# Fitting a minibinder to a mixed surface on 8-oxo-dGTP diphosphatase

This site on the Paenibacillus 8-oxo-dGTP diphosphatase sets hydrophobic side chains beside charged loops. A binder must cover the greasy surface without stranding polar groups away from water. The starting design was a helical minibinder of 68 residues.

Target sequence: MEESIKLYTVCLIVNDSRILLLNRQHDDYKGFIAPGGRIEFPESPIECAIREVQEETGLLVRNLKFKGLAEYMNPDKERYMIFNYITHDFEGTLIEDGREGKPEWVRIADISDIDMQENFKRRIPLFFKEGTFETHMNRYQEGMKEEHVIKM

Starting binder: SKEELLKALIELFEELADFVRDNDLTKEEKFAIADYIEDIYEEYKDQLGDEFTDARGLAVYNIMVGLQ

This is the structural model for those sequences.
């Protein structure tokens, strides 16, 4: 079985005390996620991040800072590489319901009270720190249970 | 200077988050400390850019969600 490689982006949009998340109500992936998606040939990762934010939230974002890579490997030899960005610079009006759920501003203080993928929840503080991070989760060779930071 | 002020406030936020980590506080007490941080943030945010906003976010996250 040959390795497949999937490239994704995530963009954390910060508005004062809140971050922008998508409230998913699909049966398989209920909970909140950050805006993002699969990089489409031949766009760059940052072009993908901007496009996905506009499509999923209606906002135009600028001045994205690259924060790092999150890598995930699963038993099917799929490698996910996620390019992570943060921005405080956005304009426009949120759409009411997007293909990936309803975009909602969520207070940082309230994050413990919402349903969110644990790996992403653990990455949120890394977005706020200076510099870039790299995280790694190998579920291919062993049932590795937790994503860990290999660079900060 | 703005740089000295930014550094001092970031250090304050870090010390407050450390205090919460090192003590077994109630949820109400954690909210009070987070509110104090937000009051300081509101006072100075127009002077200090995105680094200050992010430092506030990290501190509030660590207080209310937990340190990573």
């Amino acid at each position: 079985m040959e390795e497949s490689i999937k490239l994704y982006t995530v963009c954390l949009i910060v508005n004062d005390s809140r971050i922008l998340l998508l409230n998913r109500q699909h049966d398989d992936y209920k909970g909140f996620i950050a805006p993002g998606g699969r990089i489409e040939f031949p766009e760059s990762p940052i072009e993908c991040a901007i496009r996905e934010v506009q499509e999923e939230t209606g906002l135009l974002v600028r001045n994205l800072k690259f924060k790092g890579l999150a890598e995930y490997m699963n038993p099917d030899k799929e490698r996910y590489m996620i390019f992570n960005y943060i921005t405080h610079d956005f304009e426009g009006t949120l759409i009411e319901d997007g293909r990936e759920g309803k975009p909602e501003w969520v207070r940082i203080a309230d994050i413990s009270d919402i349903d969110m993928q644990e790996n992403f929840k653990r990455r949120i503080p890394l977005f706020f720190k200076e510099g870039t991070f790299e995280t790694h989760m190998n579920r291919y060779q062993e049932g590795m249970k937790e994503e860990h930071v290999i660079k900060m | 200077s703005k740089e000295e002020l930014l550094k001092a406030l970031i250090e304050l936020f870090e010390e407050l988050a450390d205090f919460v980590r090192d003590n077994d506080l109630t949820k109400e007490e954690k909210f009070a400390i987070a509110d104090y941080i937000e009051d300081i943030y509101e006072e100075y945010k127009d002077q200090l850019g995105d680094e200050f906003t992010d430092a506030r976010g990290l501190a509030v996250y660590n207080i209310m969600v937990g340190l990573q």

All structures and outcomes here were computed, and none was measured. Each variant was built on, and compared with, the best design so far, called the parent. Substitutions always refer to the binder.

## 1. Thr53→Tyr

Thr53, on the binder's third helix, packed against target His88. With tyrosine in its place, recognition was predicted to deteriorate, and the parent stayed. No reliable binding pose emerged, perhaps because the rigid ring fitted poorly here.

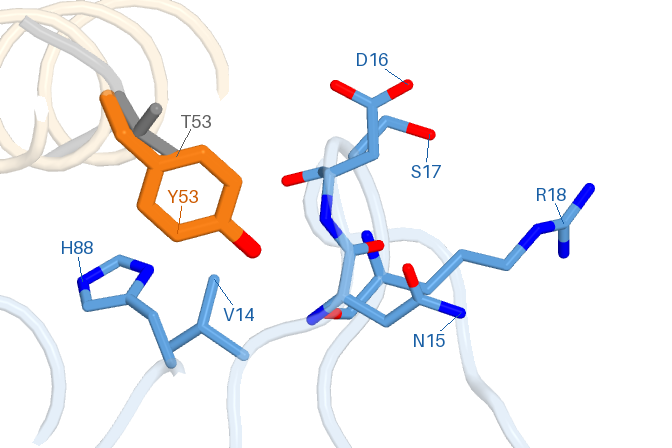
Thr53→Tyr laid onto the parent's pose near target Asp16 and His88, with the old side chain gray, the new one orange and target residues blue. Here and below, any dashes link polar atoms that lie close in one sampled model; a bond that most other predictions lack is treated as absent in the text.

## 2. Lys45→Tyr/Met64→Arg

Lys45, on the second helix, formed a salt bridge with target Asp16, while Met64, on the third, touched target Ala109. Grafting both substitutions onto the parent loosened its predicted grip, and they were dropped. The model found no dependable pose. Either losing the bridge or putting charge against alanine could have been responsible.

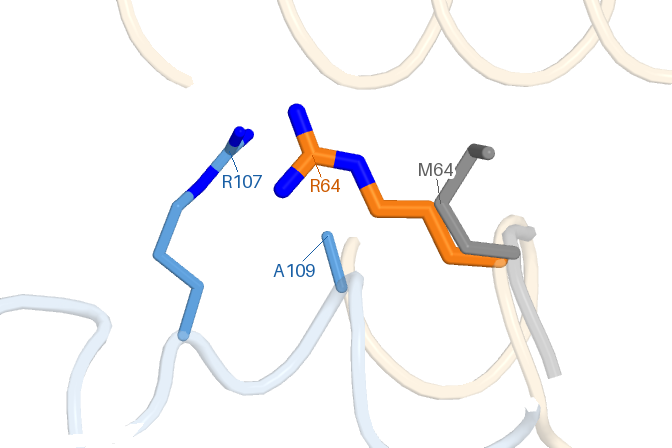
Met64→Arg with target Arg107 and Ala109.

## 3. Asp35→Glu/Gly57→Leu

Asp35, on the second helix, had no steady contact, and Gly57, on the third, only grazed target Ile108 and Phe128. Predicted affinity went up, making this variant the parent. Glu35 stayed clear of the target, whereas Leu57 packed against target Val14, Ser17, Ile108 and Phe128. Filling that largely hydrophobic gap probably helped, although leucine was not tested alone.

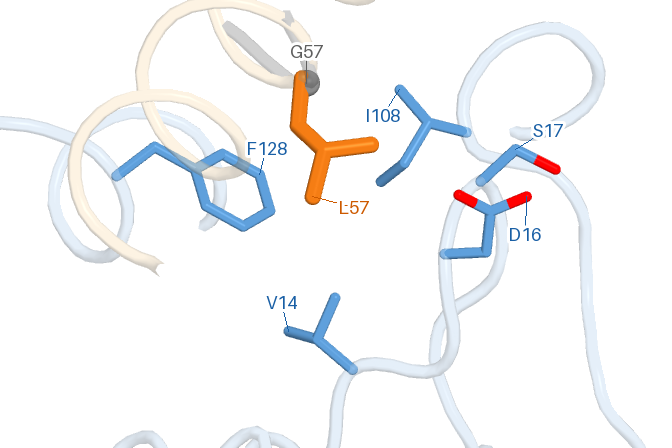
Gly57→Leu among target Val14, Ser17, Ile108 and Phe128.

## 4. Thr53→Gln/Asp54→Asn

Thr53 rested on target His88, while Asp54 hydrogen-bonded to that histidine and packed against target Phe128. The bottom line was improved predicted binding, and both substitutions were kept. Gln53 added a hydrogen bond to His88 and Asn54 preserved the aspartate's contacts, though binder Tyr41 lost its hydrogen bond to target Asp16. Longer reach at 53, or a neutral amide beside Phe128, may have helped.

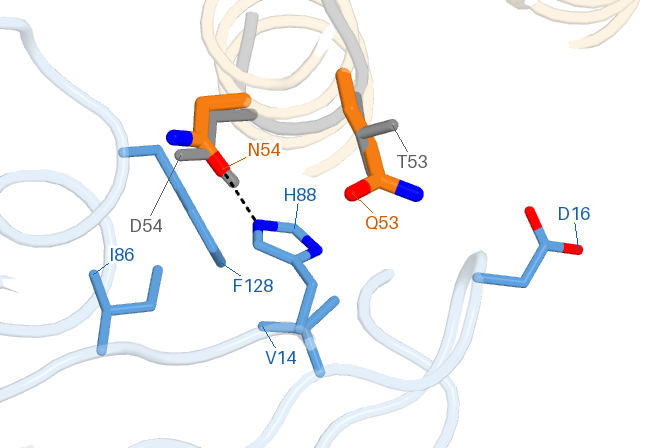
Thr53→Gln/Asp54→Asn near target Asp16, His88 and Phe128.

## 5. Phe31→Arg/Glu43→Lys

Neither of these second-helix residues touched the target steadily. With both replaced, recognition was predicted to improve, and the variant became the parent. Arg31 and Lys43 made no steady contacts either, so the interface did not explain the gain.

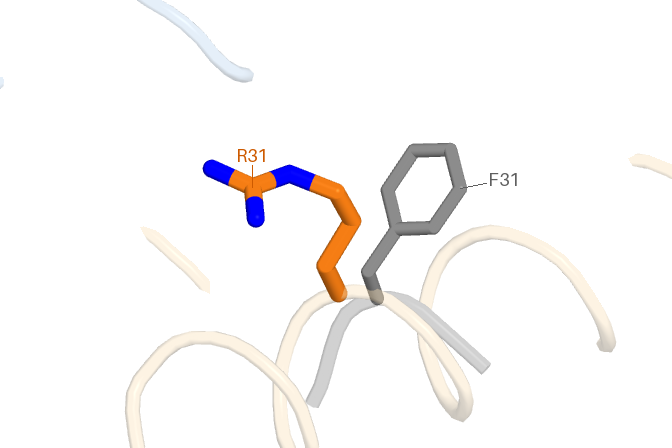
Phe31→Arg, with no target residue close enough to draw.

## 6. Gln53→Thr

Gln53 packed against target His88 and hydrogen-bonded to both that residue and the backbone of target Asp16. Restoring threonine weakened the modelled grip, so glutamine stayed. Thr53 kept only the packing. This isolated substitution suggested that a short, branched side chain could not span the gap between these target loops.

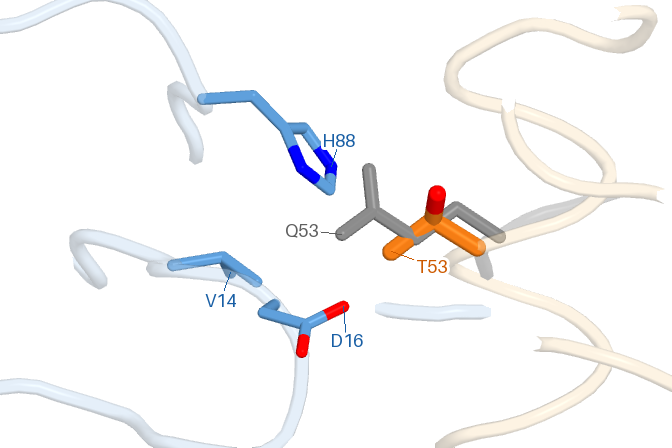
Gln53→Thr with target Val14, Asp16 and His88.

## 7. Asn54→Ser/Val65→Met

Asn54 engaged target His88 and Phe128, and Val65, late in the third helix, packed against target Ile111 and Ser112. Predicted affinity went down, and the parent stood. Met65 also reached target Lys121, but Ser54 lost the hydrogen bond and scarcely met Phe128. Serine may have been too small, despite contacts gained elsewhere.

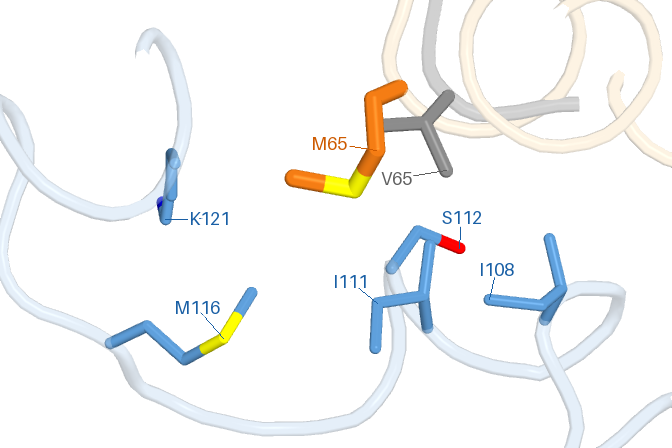
Val65→Met near target Ile111, Ser112 and Lys121.

## 8. Asn54→Gln/Tyr61→Gln

Asn54 hydrogen-bonded to target His88. Tyr61, on the same helix, lay against target Ile108, Ile111, Ile124 and Pro125 and hydrogen-bonded to the backbone of target Lys121. The result was far poorer predicted binding, and the variant was discarded. No trustworthy pose remained. Removing the ring from its hydrophobic bed was a plausible cause, though the longer amide at 54 may have contributed.

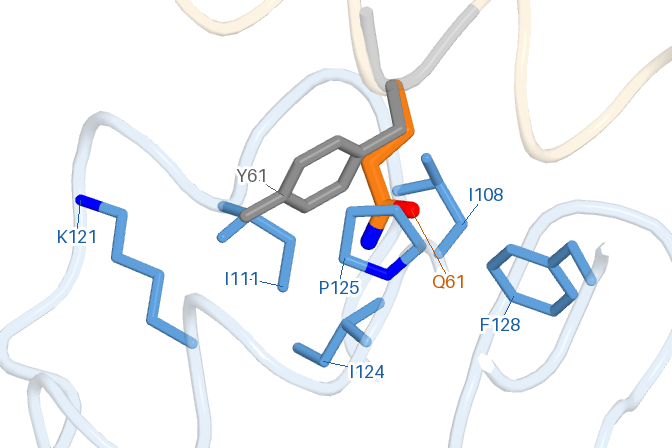
Tyr61→Gln laid onto the parent's pose near target Ile108, Ile111, Ile124 and Pro125.

## 9. Asp50→Glu/Asn54→Ile

Asp50, early in the third helix, formed a salt bridge with target Lys65, while Asn54 met target His88 and Phe128. Recognition was predicted to deteriorate sharply, and neither substitution survived. The variant could not be placed with confidence. Isoleucine, branched and nonpolar, may have suited the histidine poorly, but its effect could not be separated from glutamate's.

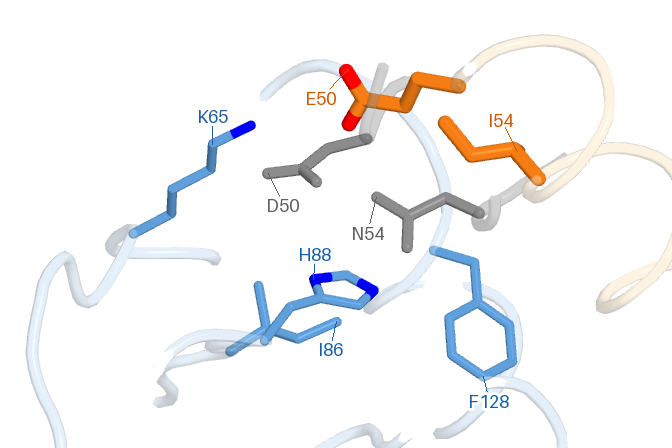
Asp50→Glu/Asn54→Ile near target Lys65, His88 and Phe128.

## 10. Glu42→Leu/Glu51→Asp

Both glutamates faced like charges: Glu42 sat near target Asp16, and Glu51 touched target Glu130. Grafting in the pair loosened the predicted grip, so the parent remained. Neither new residue made steady contact. Relieving repulsion might have been expected to help, and the contacts offered no clear explanation.

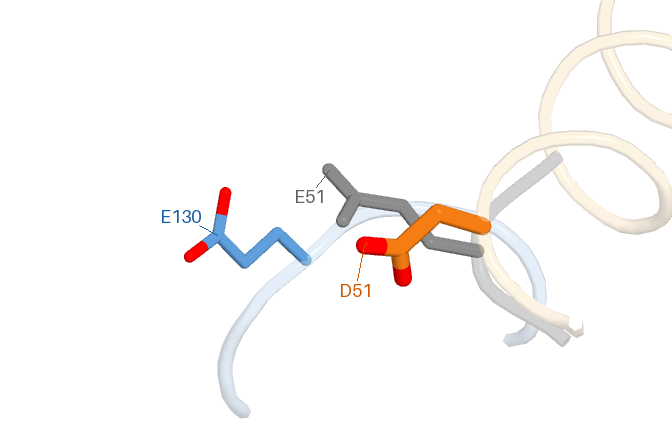
Glu51→Asp beside target Glu130.

## 11. Leu57→Ile/Met64→Phe

In this parent, Leu57 packed against target Ser17 and Phe128, and Met64 against target Ala109. Predicted affinity fell steeply, and the variant was set aside. Ile57 touched Phe128 and target Ile108 but left Ser17, while Phe64 still met Ala109. These modest shifts hardly explained the drop, though either side chain's shape may have fitted badly.

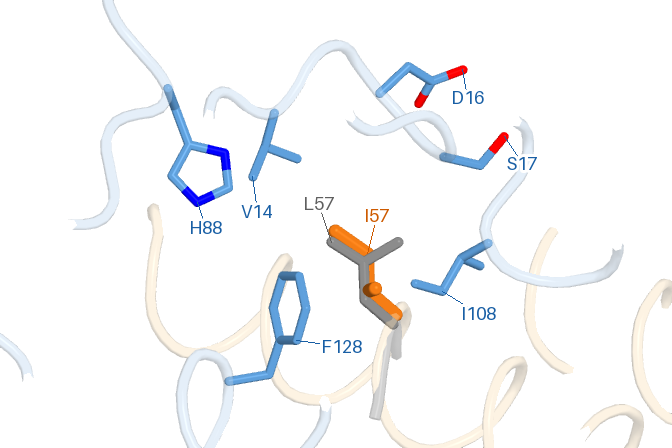
Leu57→Ile near target Ser17, Ile108 and Phe128.

## 12. Gln53→Tyr/Arg56→Ser

Gln53 linked target Asp16 and His88. Arg56, a helical turn away, made a salt bridge with Asp16, hydrogen-bonded to its backbone and packed against target Ser17. The verdict was poorer predicted binding, leaving the parent in place. Tyr53 met Asp16 and target Val14 but abandoned His88, and Ser56 made no steady contact. Either loss may have outweighed new salt bridges from the second helix.

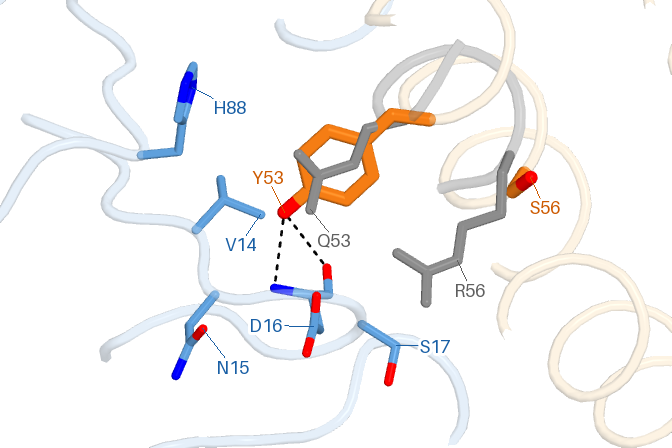
Gln53→Tyr/Arg56→Ser near target Val14, Asp16, Ser17 and His88.

## 13. Glu51→Val/Gln53→Met

Glu51 lay against target Glu130, and Gln53 hydrogen-bonded to target Asp16 and His88. Recognition was predicted to continue about unaltered, so the parent was retained. Val51 only brushed Glu130, Met53 simply packed against His88, and binder Asn54 lost its bond to that histidine. A long, flexible side chain may have sufficed at 53, or reduced repulsion may have offset the missing bonds.

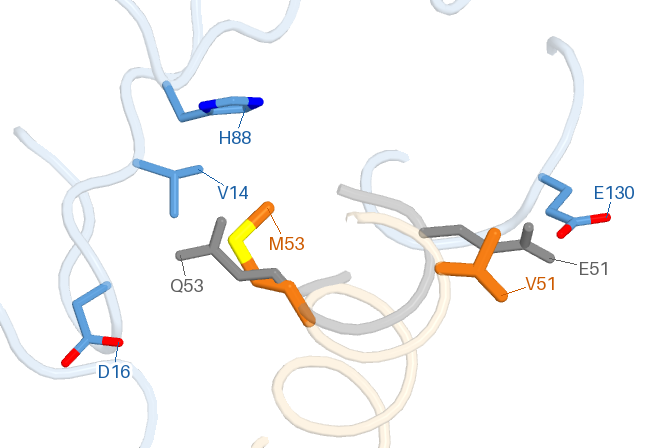
Glu51→Val/Gln53→Met near target Asp16, His88 and Glu130.

## 14. Arg56→Met

Arg56 held target Asp16 through a salt bridge and a backbone hydrogen bond, and touched target Ser17. Grafting in methionine greatly improved the predicted grip, giving a new parent. Met56 kept only the Ser17 packing. Meanwhile, binder Arg31 gained a salt bridge with target Asp113 and a hydrogen bond to the backbone of target Ala109, and binder Glu38 packed against Ser17. Methionine probably preserved packing that serine could not, while avoiding the cost of partly burying a charge.

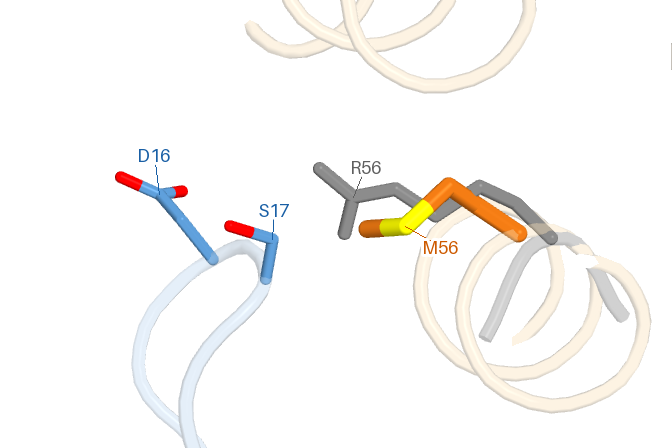
Arg56→Met beside target Asp16 and Ser17.

## 15. Leu58→Val/Tyr61→Thr

Leu58 packed against target Pro125, Phe128 and Lys129. Tyr61 covered target Ile108, Ile124 and Pro125 and bonded to the backbone of target Lys121. Predicted affinity dropped heavily, and the parent stayed. Val58 kept only Phe128, while Thr61 touched Ile108, Pro125 and Phe128 but lost Ile124 and the hydrogen bond. The smaller side chains probably left this patch underfilled.

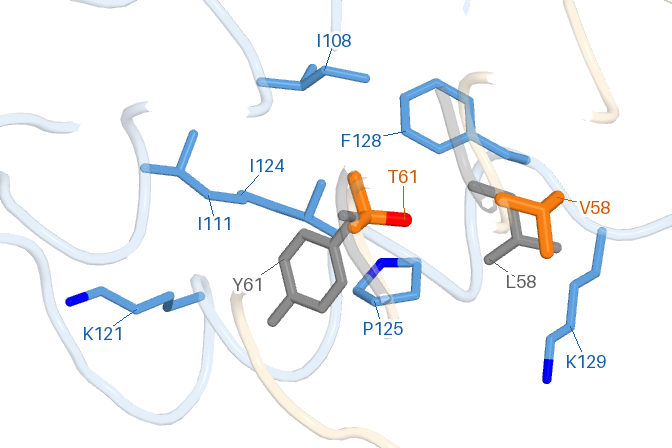
Leu58→Val/Tyr61→Thr near target Ile108, Ile124, Pro125 and Phe128.

## 16. Glu38→Ala/Lys45→Tyr

Glu38 touched target Ser17 and formed a salt bridge with target Arg107, while Lys45 paired with target Asp16. The bottom line was much poorer predicted binding, and both substitutions were rejected. Neither replacement made steady contact. This suggested that the second helix's charge pairs mattered, without showing which mattered more.

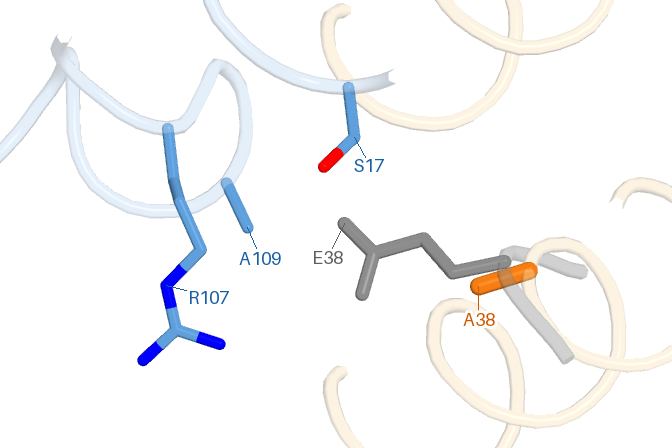
Glu38→Ala near target Ser17 and Arg107.

## 17. Gln53→Asn/Leu57→His

Gln53 touched target Val14 and His88 and bonded to the backbone of target Asp16. Leu57 packed against target Val14, Ser17, Ile108 and Phe128. Recognition was predicted to deteriorate, so the parent held. Both new residues hydrogen-bonded to the Asp16 backbone, and Asn53 to His88 too, but both lost Val14. The added bonds apparently could not repay weaker hydrophobic packing.

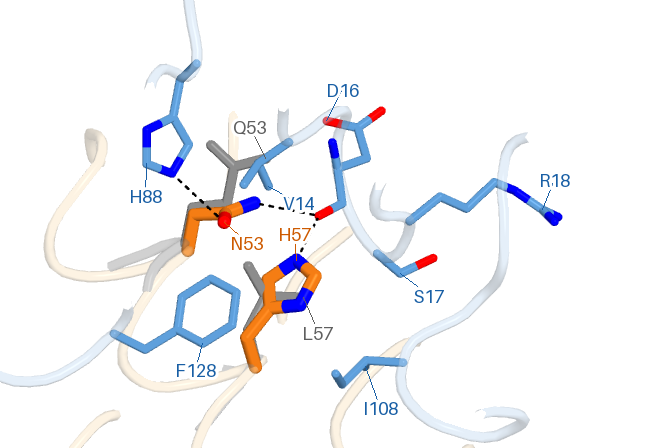
Gln53→Asn/Leu57→His near target Val14, Asp16, His88 and Phe128.

## 18. Arg31→His

Arg31 formed salt bridges with target Asp110 and Asp113 and bonded to the backbone of target Ala109, but sat near the like-charged target Arg107. Grafting in histidine left the predicted grip essentially unchanged, and arginine was kept. His31 only skimmed Ala109 and Asp110. The bridges may have been worth little once solvation and the nearby repulsion were counted.

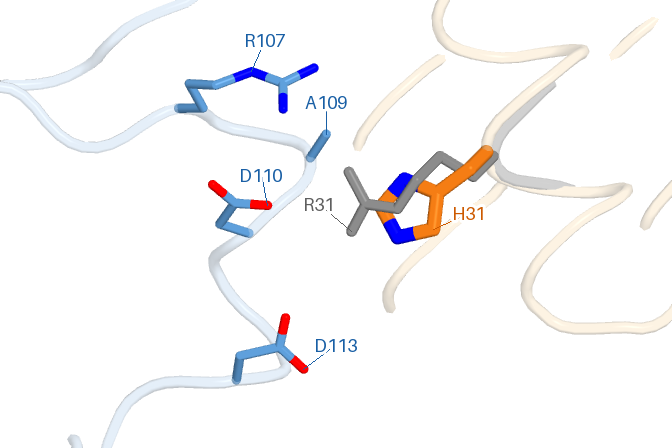
Arg31→His near target Arg107, Ala109, Asp110 and Asp113.

## What the predictions favor

The best design was variant 14, carrying Phe31→Arg/Asp35→Glu/Glu43→Lys/Thr53→Gln/Asp54→Asn/Arg56→Met/Gly57→Leu. It was predicted to bind far better than the start, with a confidently modelled interface.

Final binder: SKEELLKALIELFEELADFVRDNDLTKEEKRAIAEYIEDIYEKYKDQLGDEFQNAMLLAVYNIMVGLQ

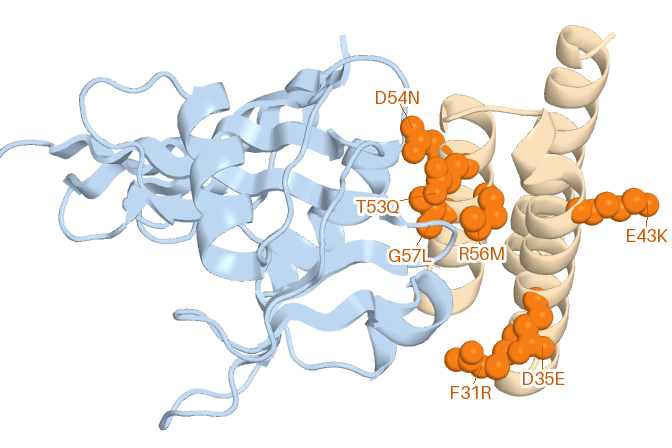
The final complex, with the target pale blue, the binder pale orange and side chains that differ from the start as orange spheres.

The predictions favored a well-filled hydrophobic face on the binder's third helix, with Leu57, Leu58 and Tyr61 covering target Val14, Ile108, Ile124, Pro125 and Phe128. Near target Asp16, Ser17 and His88, they favored a long, unbranched side chain at binder position 53, a compact amide at 54 and uncharged methionine at 56. On the second helix, they favored keeping Glu38 and Lys45 opposite target Arg107 and Asp16, while the salt bridges from binder Arg31 appeared dispensable.

The changes to avoid were tyrosine at 53, smaller side chains at 58 and 61, histidine or isoleucine at 57, and arginine or phenylalanine at 64, although most were tested only in pairs. Overall, this target appeared to reward snug packing more consistently than extra hydrogen bonds or salt bridges.